Designing a minibinder for the Staphylococcus aureus transcription accessory protein (S1 RNA-binding domain)

Target: MQSVEDAIKGAQDIIAEQISDNPKYRTKILKDMYHQGVLTTSKKKNAEDEKGIFEMYYAYSEPIKRIANHRVLAVNRGEKEKVLSVKFEFDTTSVEDFIARQEIIIIM

Starting binder: EEEEEADELFDEVVEAASEKGPPTAEEFFEEIEKIFAKRSPDPEVNNKHLALAKKMLKMAEEILAKIVAKLLKKKLKRAKR

Structure prediction before any mutation:
Amino acid sequence: MQSVEDAIKGAQDIIAEQISDNPKYRTKILKDMYHQGVLTTSKKKNAEDEKGIFEMYYAYSEPIKRIANHRVLAVNRGEKEKVLSVKFEFDTTSVEDFIARQEIIIIM
Amino acid sequence: EEEEEADELFDEVVEAASEKGPPTAEEFFEEIEKIFAKRSPDPEVNNKHLALAKKMLKMAEEILAKIVAKLLKKKLKRAKR
Repeated sequence: MQSVEDAIKGAQDIIAEQISDNPKYRTKILKDMYHQGVLTTSKKKNAEDEKGIFEMYYAYSEPIKRIANHRVLAVNRGEKEKVLSVKFEFDTTSVEDFIARQEIIIIM
Repeated sequence: EEEEEADELFDEVVEAASEKGPPTAEEFFEEIEKIFAKRSPDPEVNNKHLALAKKMLKMAEEILAKIVAKLLKKKLKRAKR
């Protein structure tokens, strides 16, 4: 047995994996991201877009639930062609609280 | 009106996929795809939600791992000192 610190880290890794496999947490994140989130796009510094096909997305932001289908498709195409970087941003406070309440009860 | 129906469809599909209990994000997305194929009344709405779900699931794994690590780190600090 190596050390007490190694044993504690091993137990923490197991617990973290078990928590991360819980589909309720993925569901919470997906819903919060969809309903509260903002899709933000930027141009990758090394990207070539000679015709400016994706120019409107070089510094673009829009609420996820308001975005039209053709814009989602365009953004995904720009990311696939490595012109755009795409981020979904939302406040994770609710998710953090949700997980903390569930796991604090179990741990405590 | 149409946005509200699309939002409800997204929630319904995510909940239905969650009830199947898929252990990985990849399996979770596969369930979402199957349910959308059966339930979506509009291919354009389906395409939007699938593209979003795929990207959001990839990010959700990273976000979840960070949140869990943050919570376990806080627990450890309080337990030690």

All structures and binding effects here are computed, not measured.

Do the binder edits Asn47 to Glu, Ala51 to Ile and Leu71 to Ile give better affinity than the template (the best design so far, initially the starting binder)?

Result: Yes, predicted affinity is better, and this mutant becomes the template. In binder helix 3, Ile51 packs against target Val72 and Asn76, which alanine only grazed, and Glu47 reaches target Leu73. Ile71 keeps leucine's partners. Fuller packing may explain the gain.

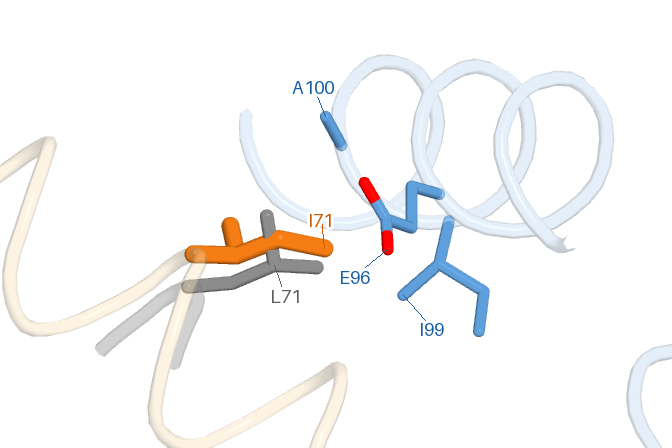
Leu71 to Ile by target Glu96, Ile99 and Ala100, with the old side chain gray, the new orange and target residues blue. Here and below, any dashes link polar atoms that lie close in one sampled model; only those that persist from model to model count as bonds in the text.

Glu3 to Gln, Val45 to Leu and His49 to Phe: good idea or bad idea for binding?

Result: Good idea; predicted affinity rises, making this the template. Gln3, in helix 1, adds a hydrogen bond to the backbone of target Lys65. Phe49 loses histidine's hydrogen bond to target Tyr34 but still packs there, suggesting a nonpolar ring suffices. Leu45 makes no lasting contact.

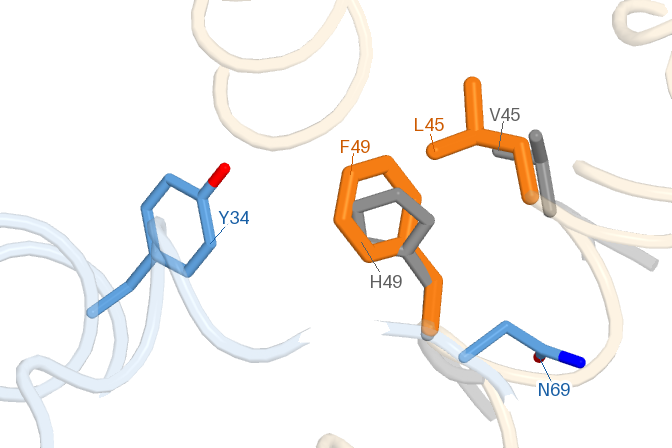
His49 to Phe and Val45 to Leu, with target Tyr34 and Asn69.

How does a mutant with Glu44 to Asp, Leu72 to Ile and Lys75 to Leu compare with the template?

Result: It matches closely in predicted affinity, so the template stays. Ile72 keeps target Gln12 but loses Ile15, Leu75 touches target Ile107 as lysine did, and Asp44 remains marginal. Both ends of helix 3 seem tolerant.

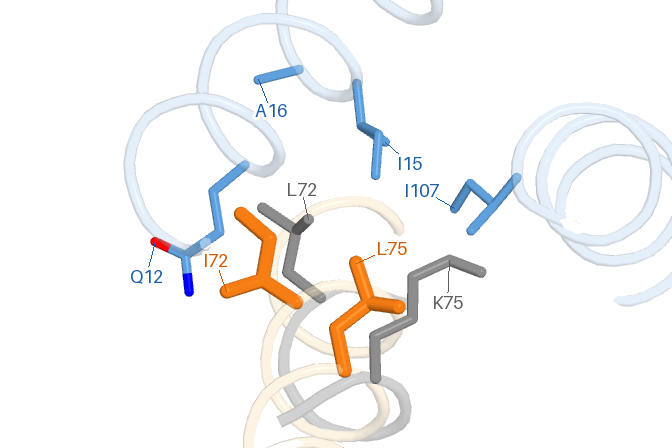
Leu72 to Ile and Lys75 to Leu, with target Gln12, Ile15 and Ile107.

With Glu15 to Asp, Lys55 to His and Met59 to Ile, would the binder hold on more firmly?

Result: No, about as firmly in the model, and the template is unchanged. Asp15 preserves the salt bridge to target Lys31. His55 gives up target Asn76 and replaces a salt bridge to target Glu79 with a hydrogen bond. Ile59 trades target Lys87 for nonpolar Met33, keeping Phe88.

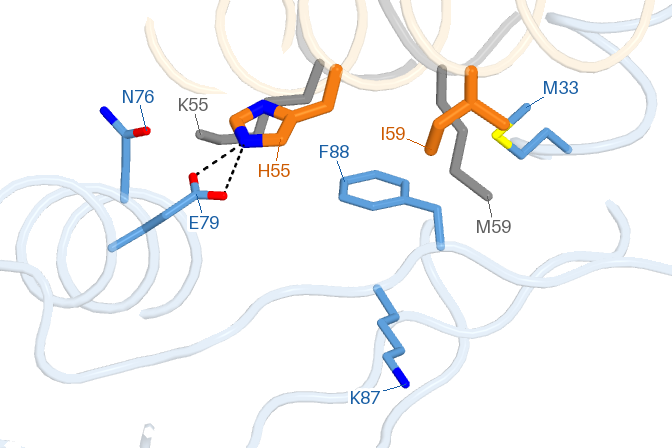
Lys55 to His and Met59 to Ile, with target Met33, Glu79 and Phe88.

Do Glu1 to Ser, Lys55 to His and Met59 to Ile give better affinity than the template?

Result: Yes, predicted affinity improves, and all three edits carry forward. His55 and Ile59 sit much as in the previous mutant, with His55 also packing against target Glu79. Ser1 has no steady contact. Either Asp15 masked a benefit or Ser1 helps indirectly; the contacts cannot say which.

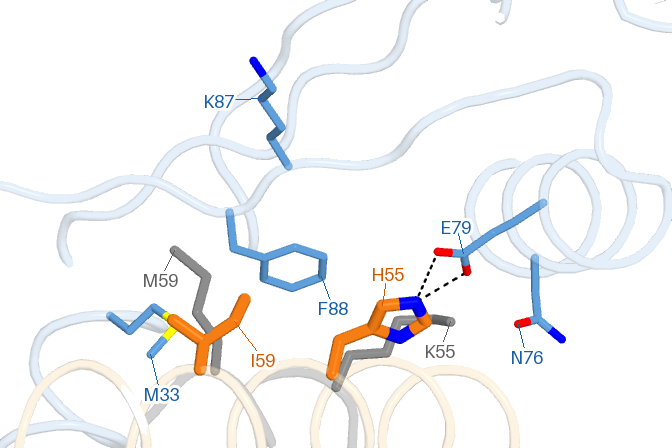
Lys55 to His and Met59 to Ile, with target Met33, Asn76, Glu79 and Phe88.

Phe10 to Leu, Phe49 to Val and Ala60 to Val: good or bad for binding?

Result: Bad; predicted binding drops, and the template stays. Both phenylalanines packed against target Tyr34, which Leu10 still reaches but Val49 does not. Val60 adds target Arg26 to alanine's partners, Ile29 and Leu30. Lost aromatic packing or crowding in mid-helix 3 could be responsible.

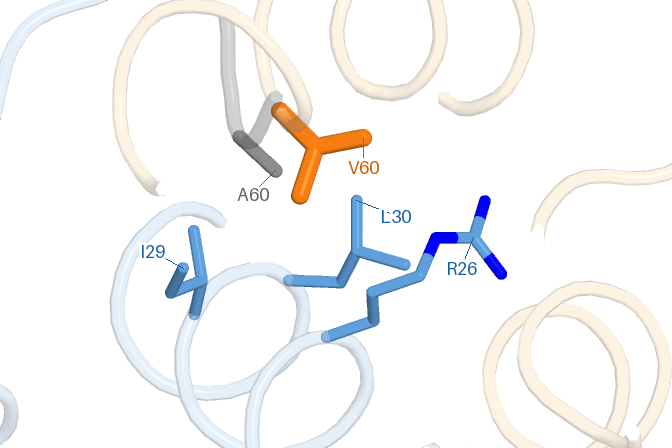
Ala60 to Val, with target Arg26, Ile29 and Leu30.

Where does Lys20 to Met, with Glu47 to Gln and Ala60 to Lys, stand against the template?

Result: It falls far short in predicted affinity and is set aside. Lys60 hydrogen-bonds to target Ser20 but brings a positive charge near target Arg26, and the binder shifts. Repulsion and bulk probably outweigh the new hydrogen bonds, including Met20's backbone to target Arg26 and Gln47 to target Asn76.

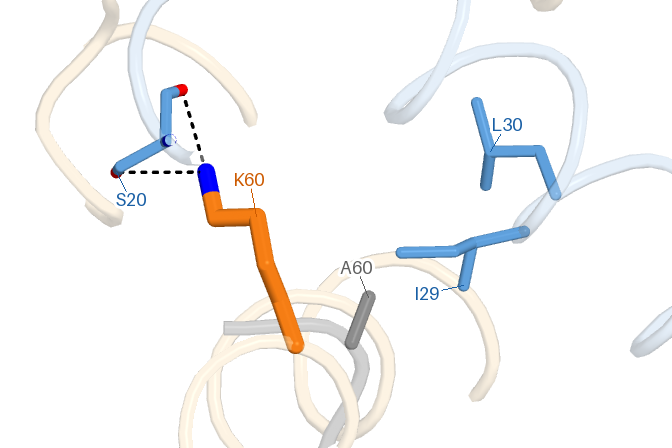
Ala60 to Lys, with target Ser20, Ile29 and Leu30.

Would Ala6 to Met, Ala60 to Tyr and Ile67 to Trp make the binder grip more firmly?

Result: No, far less firmly by prediction, so none is kept. Each larger side chain finds new target partners: Tyr34 for Met6, Ser20, Arg26 and Met33 for Tyr60, and Ile19, Ala100 and Glu103 for Trp67. Yet binder Leu52 loses target Val72, hinting that the bulk unseats helix 3. Every enlargement of Ala60 has accompanied a predicted loss.

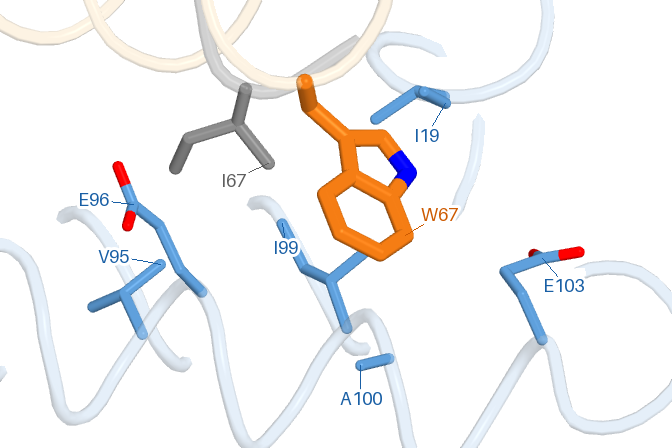
Ile67 to Trp, with target Ile19, Ile99, Ala100 and Glu103.

Do Phe10 to Leu, Asp11 to Met and Pro22 to Leu improve on the template's affinity?

Result: No, predicted affinity is far poorer, and the template stands. Met11 cannot form aspartate's hydrogen bond to target His35, and binder Asp7 loses its salt bridge to target Lys65. Leu10 still touches target Tyr34, while the loop backbone at Leu22 bonds to target Arg26. Weakened polar anchoring of helix 1 is a plausible cause.

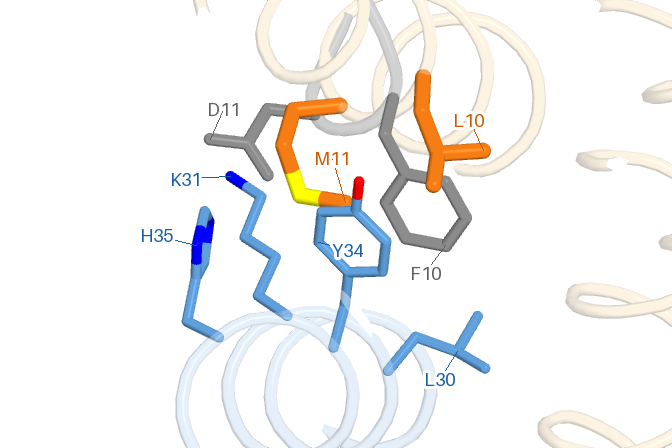
Asp11 to Met and Phe10 to Leu, with target Lys31, Tyr34 and His35.

Gln3 to Trp, Glu44 to Gly and Leu72 to Tyr: good idea or bad?

Result: Neither, really. Predicted binding holds steady, and the template remains. Trp3 exchanges the hydrogen bond to target Lys65 for packing on Arg66, and Gly44 nearly loses target Asn69. Tyr72 drops target Ile15 but bonds to the Gln12 backbone. These peripheral trades may cancel.

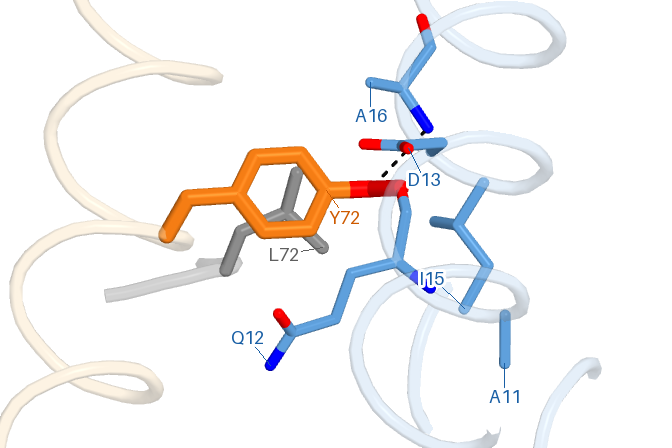
Leu72 to Tyr, with target Gln12, Ile15 and Ala16.

How does the mutant with Pro23 to Ser, Ala25 to Ser and Ala53 to Asn compare in affinity?

Result: It is predicted to outperform the template and replaces it. None of the old residues had a steady contact. Now Ser23, in the loop, touches target Asp21, and Ser25, in helix 2, hydrogen-bonds to target Arg26. Asn53 only brushes target Leu30. Small polar groups appear to suit this charged patch.

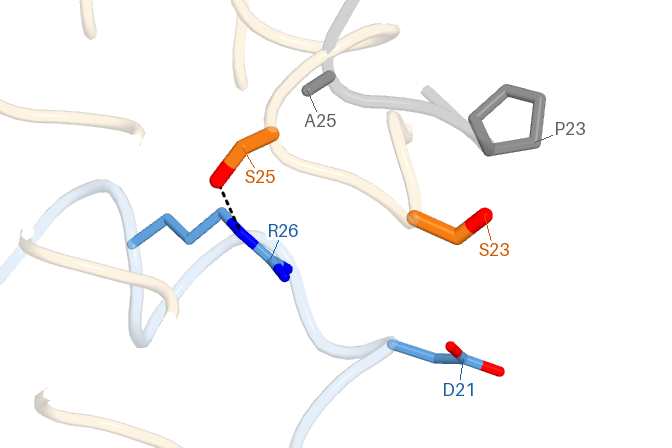
Pro23 to Ser and Ala25 to Ser by target Asp21 and Arg26, with the old binder laid onto the new pose.

Given Asp11 to Gln, Glu44 to Asn and Leu64 to Val, would the binder hold more firmly?

Result: No, the modelled hold is much weaker, and the edits are discarded. Gln11 loses aspartate's contacts with target Lys31 and His35. The shorter Val64 leaves target Tyr25 and Arg26 for Ile19. Asn44 still meets target Asn69, so the other two edits are likelier causes.

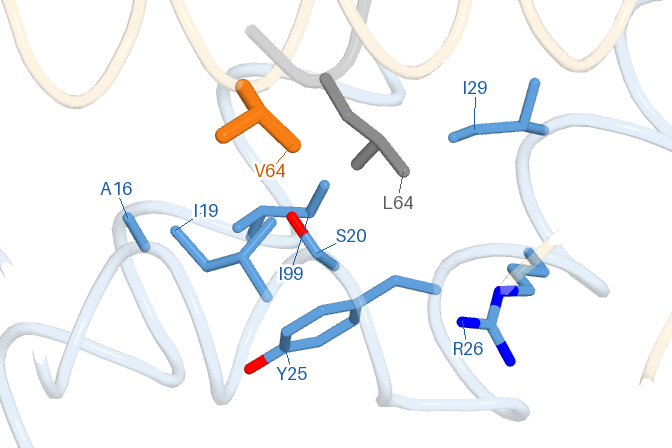
Leu64 to Val, with target Ile19, Tyr25 and Arg26.

Do Ser18 to Glu, Phe28 to Ala and Val68 to Ala give better affinity?

Result: No, predicted affinity is about equal, leaving the template in place. Ala28 loses the ring's packing on target Thr27 and Leu30. Glu18 may compensate, keeping the hydrogen bond to target Thr27 while reaching Pro23 and Lys24. Ala68 retains target Ala16 and Ile19.

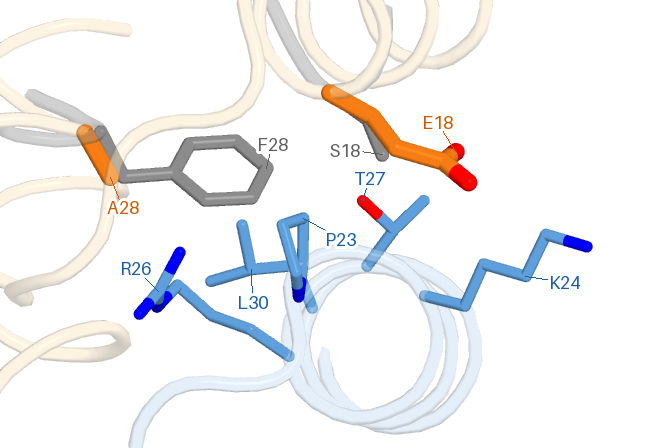
Ser18 to Glu and Phe28 to Ala, with target Pro23, Lys24, Thr27 and Leu30.

Asp7 to Pro, Phe10 to Gly and Ile71 to Ala: good or bad for binding?

Result: Bad; predicted binding drops sharply, and the template is kept. The mutant has no reliable placement, so its contacts are unknown. In the template, Asp7 engages target Tyr34, His35 and Lys65, Phe10 covers target Leu30 and Tyr34, and Ile71 meets target Ile99. Besides removing these side chains, the edits may destabilize helix 1, since proline and glycine disfavor helices.

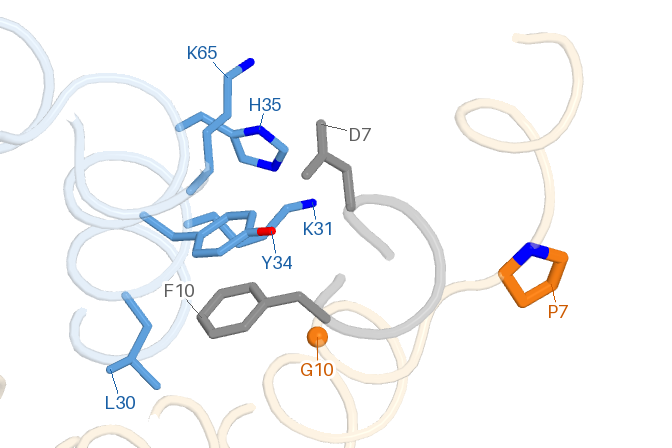
Asp7 to Pro and Phe10 to Gly, laid onto the earlier pose by target Leu30, Tyr34, His35 and Lys65.

How does Asp11 to Glu, with Leu52 to Lys and Ile59 to Asp, measure up to the template?

Result: It falls far short in predicted affinity and is dropped. Lys52 loses target Phe88 and Asp59 loses target Met33, though each gains a hydrogen bond to the target backbone. Burying charges in this nonpolar patch is probably costly. Glu11 keeps the bond to target His35 and adds a salt bridge to Lys31.

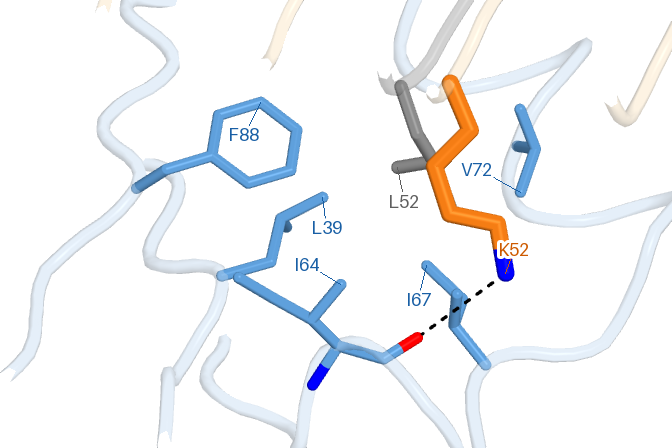
Leu52 to Lys, with target Ile64, Val72 and Phe88.

With Asp11 to Glu, Ser23 to Asp and Lys48 to Arg, would the hold be firmer?

Result: No, it is predicted to be far weaker, so the template stays. Arg48 adds hydrogen bonds to target Ile64, Lys65 and Asn69, and Glu11 keeps aspartate's partners. Asp23 scarcely touches target Asp21, perhaps through repulsion. The contacts do not explain so large a loss, though every mutant replacing Asp11 fares poorly.

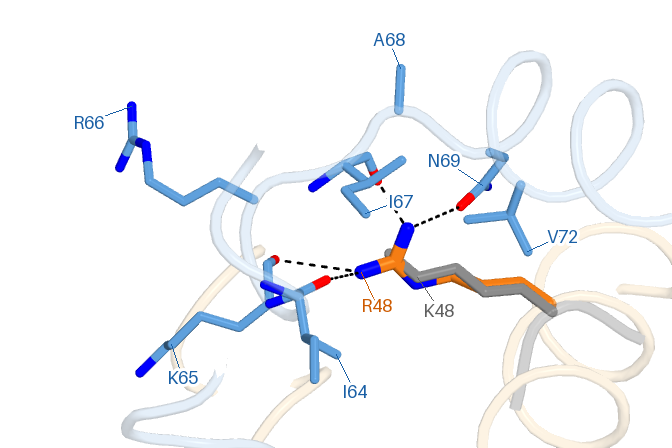
Lys48 to Arg, with target Ile64, Lys65, Ile67 and Asn69.

The best design is the mutant that introduced Ser23, Ser25 and Asn53, predicted to bind far better than the starting binder.

Final binder: SEQEEADELFDEVVEAASEKGPSTSEEFFEEIEKIFAKRSPDPELNEKFLILNKHMLKIAEEILAKIVAKILKKKLKRAKR

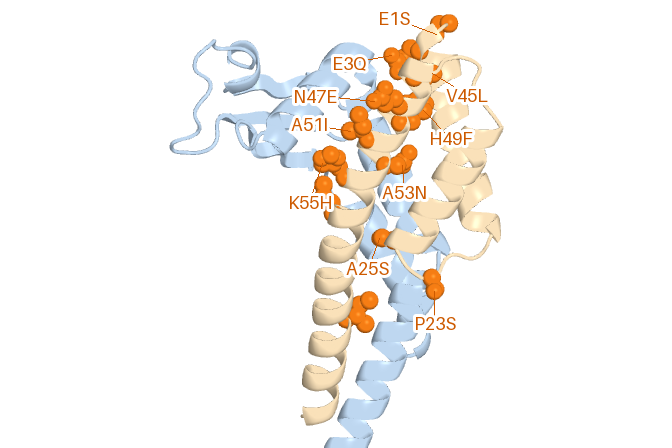
The final complex, with the target pale blue, the binder pale orange and side chains that differ from the start as orange spheres.

Because edits came in groups, preferences at single positions are inferences. On binder helix 1, the predictions favor Asp7 and the short Asp11 facing target Lys31, Tyr34, His35 and Lys65, with aromatic Phe10 and helix 3's Phe49 against target Tyr34. Along helix 3, they favor nonpolar Ile51, Leu52 and Ile59 over target Met33, Val72 and Phe88, a small Ala60 against target Ile29, and Leu64 reaching target Tyr25. Small, neutral polar residues suit binder positions 23 and 25, beside target Asp21 and Arg26.

The predictions argue against replacing Asp11, enlarging Ala60, putting charges at binder positions 52 and 59, and breaking helix 1. Extra hydrogen bonds alone do not ensure better predicted binding.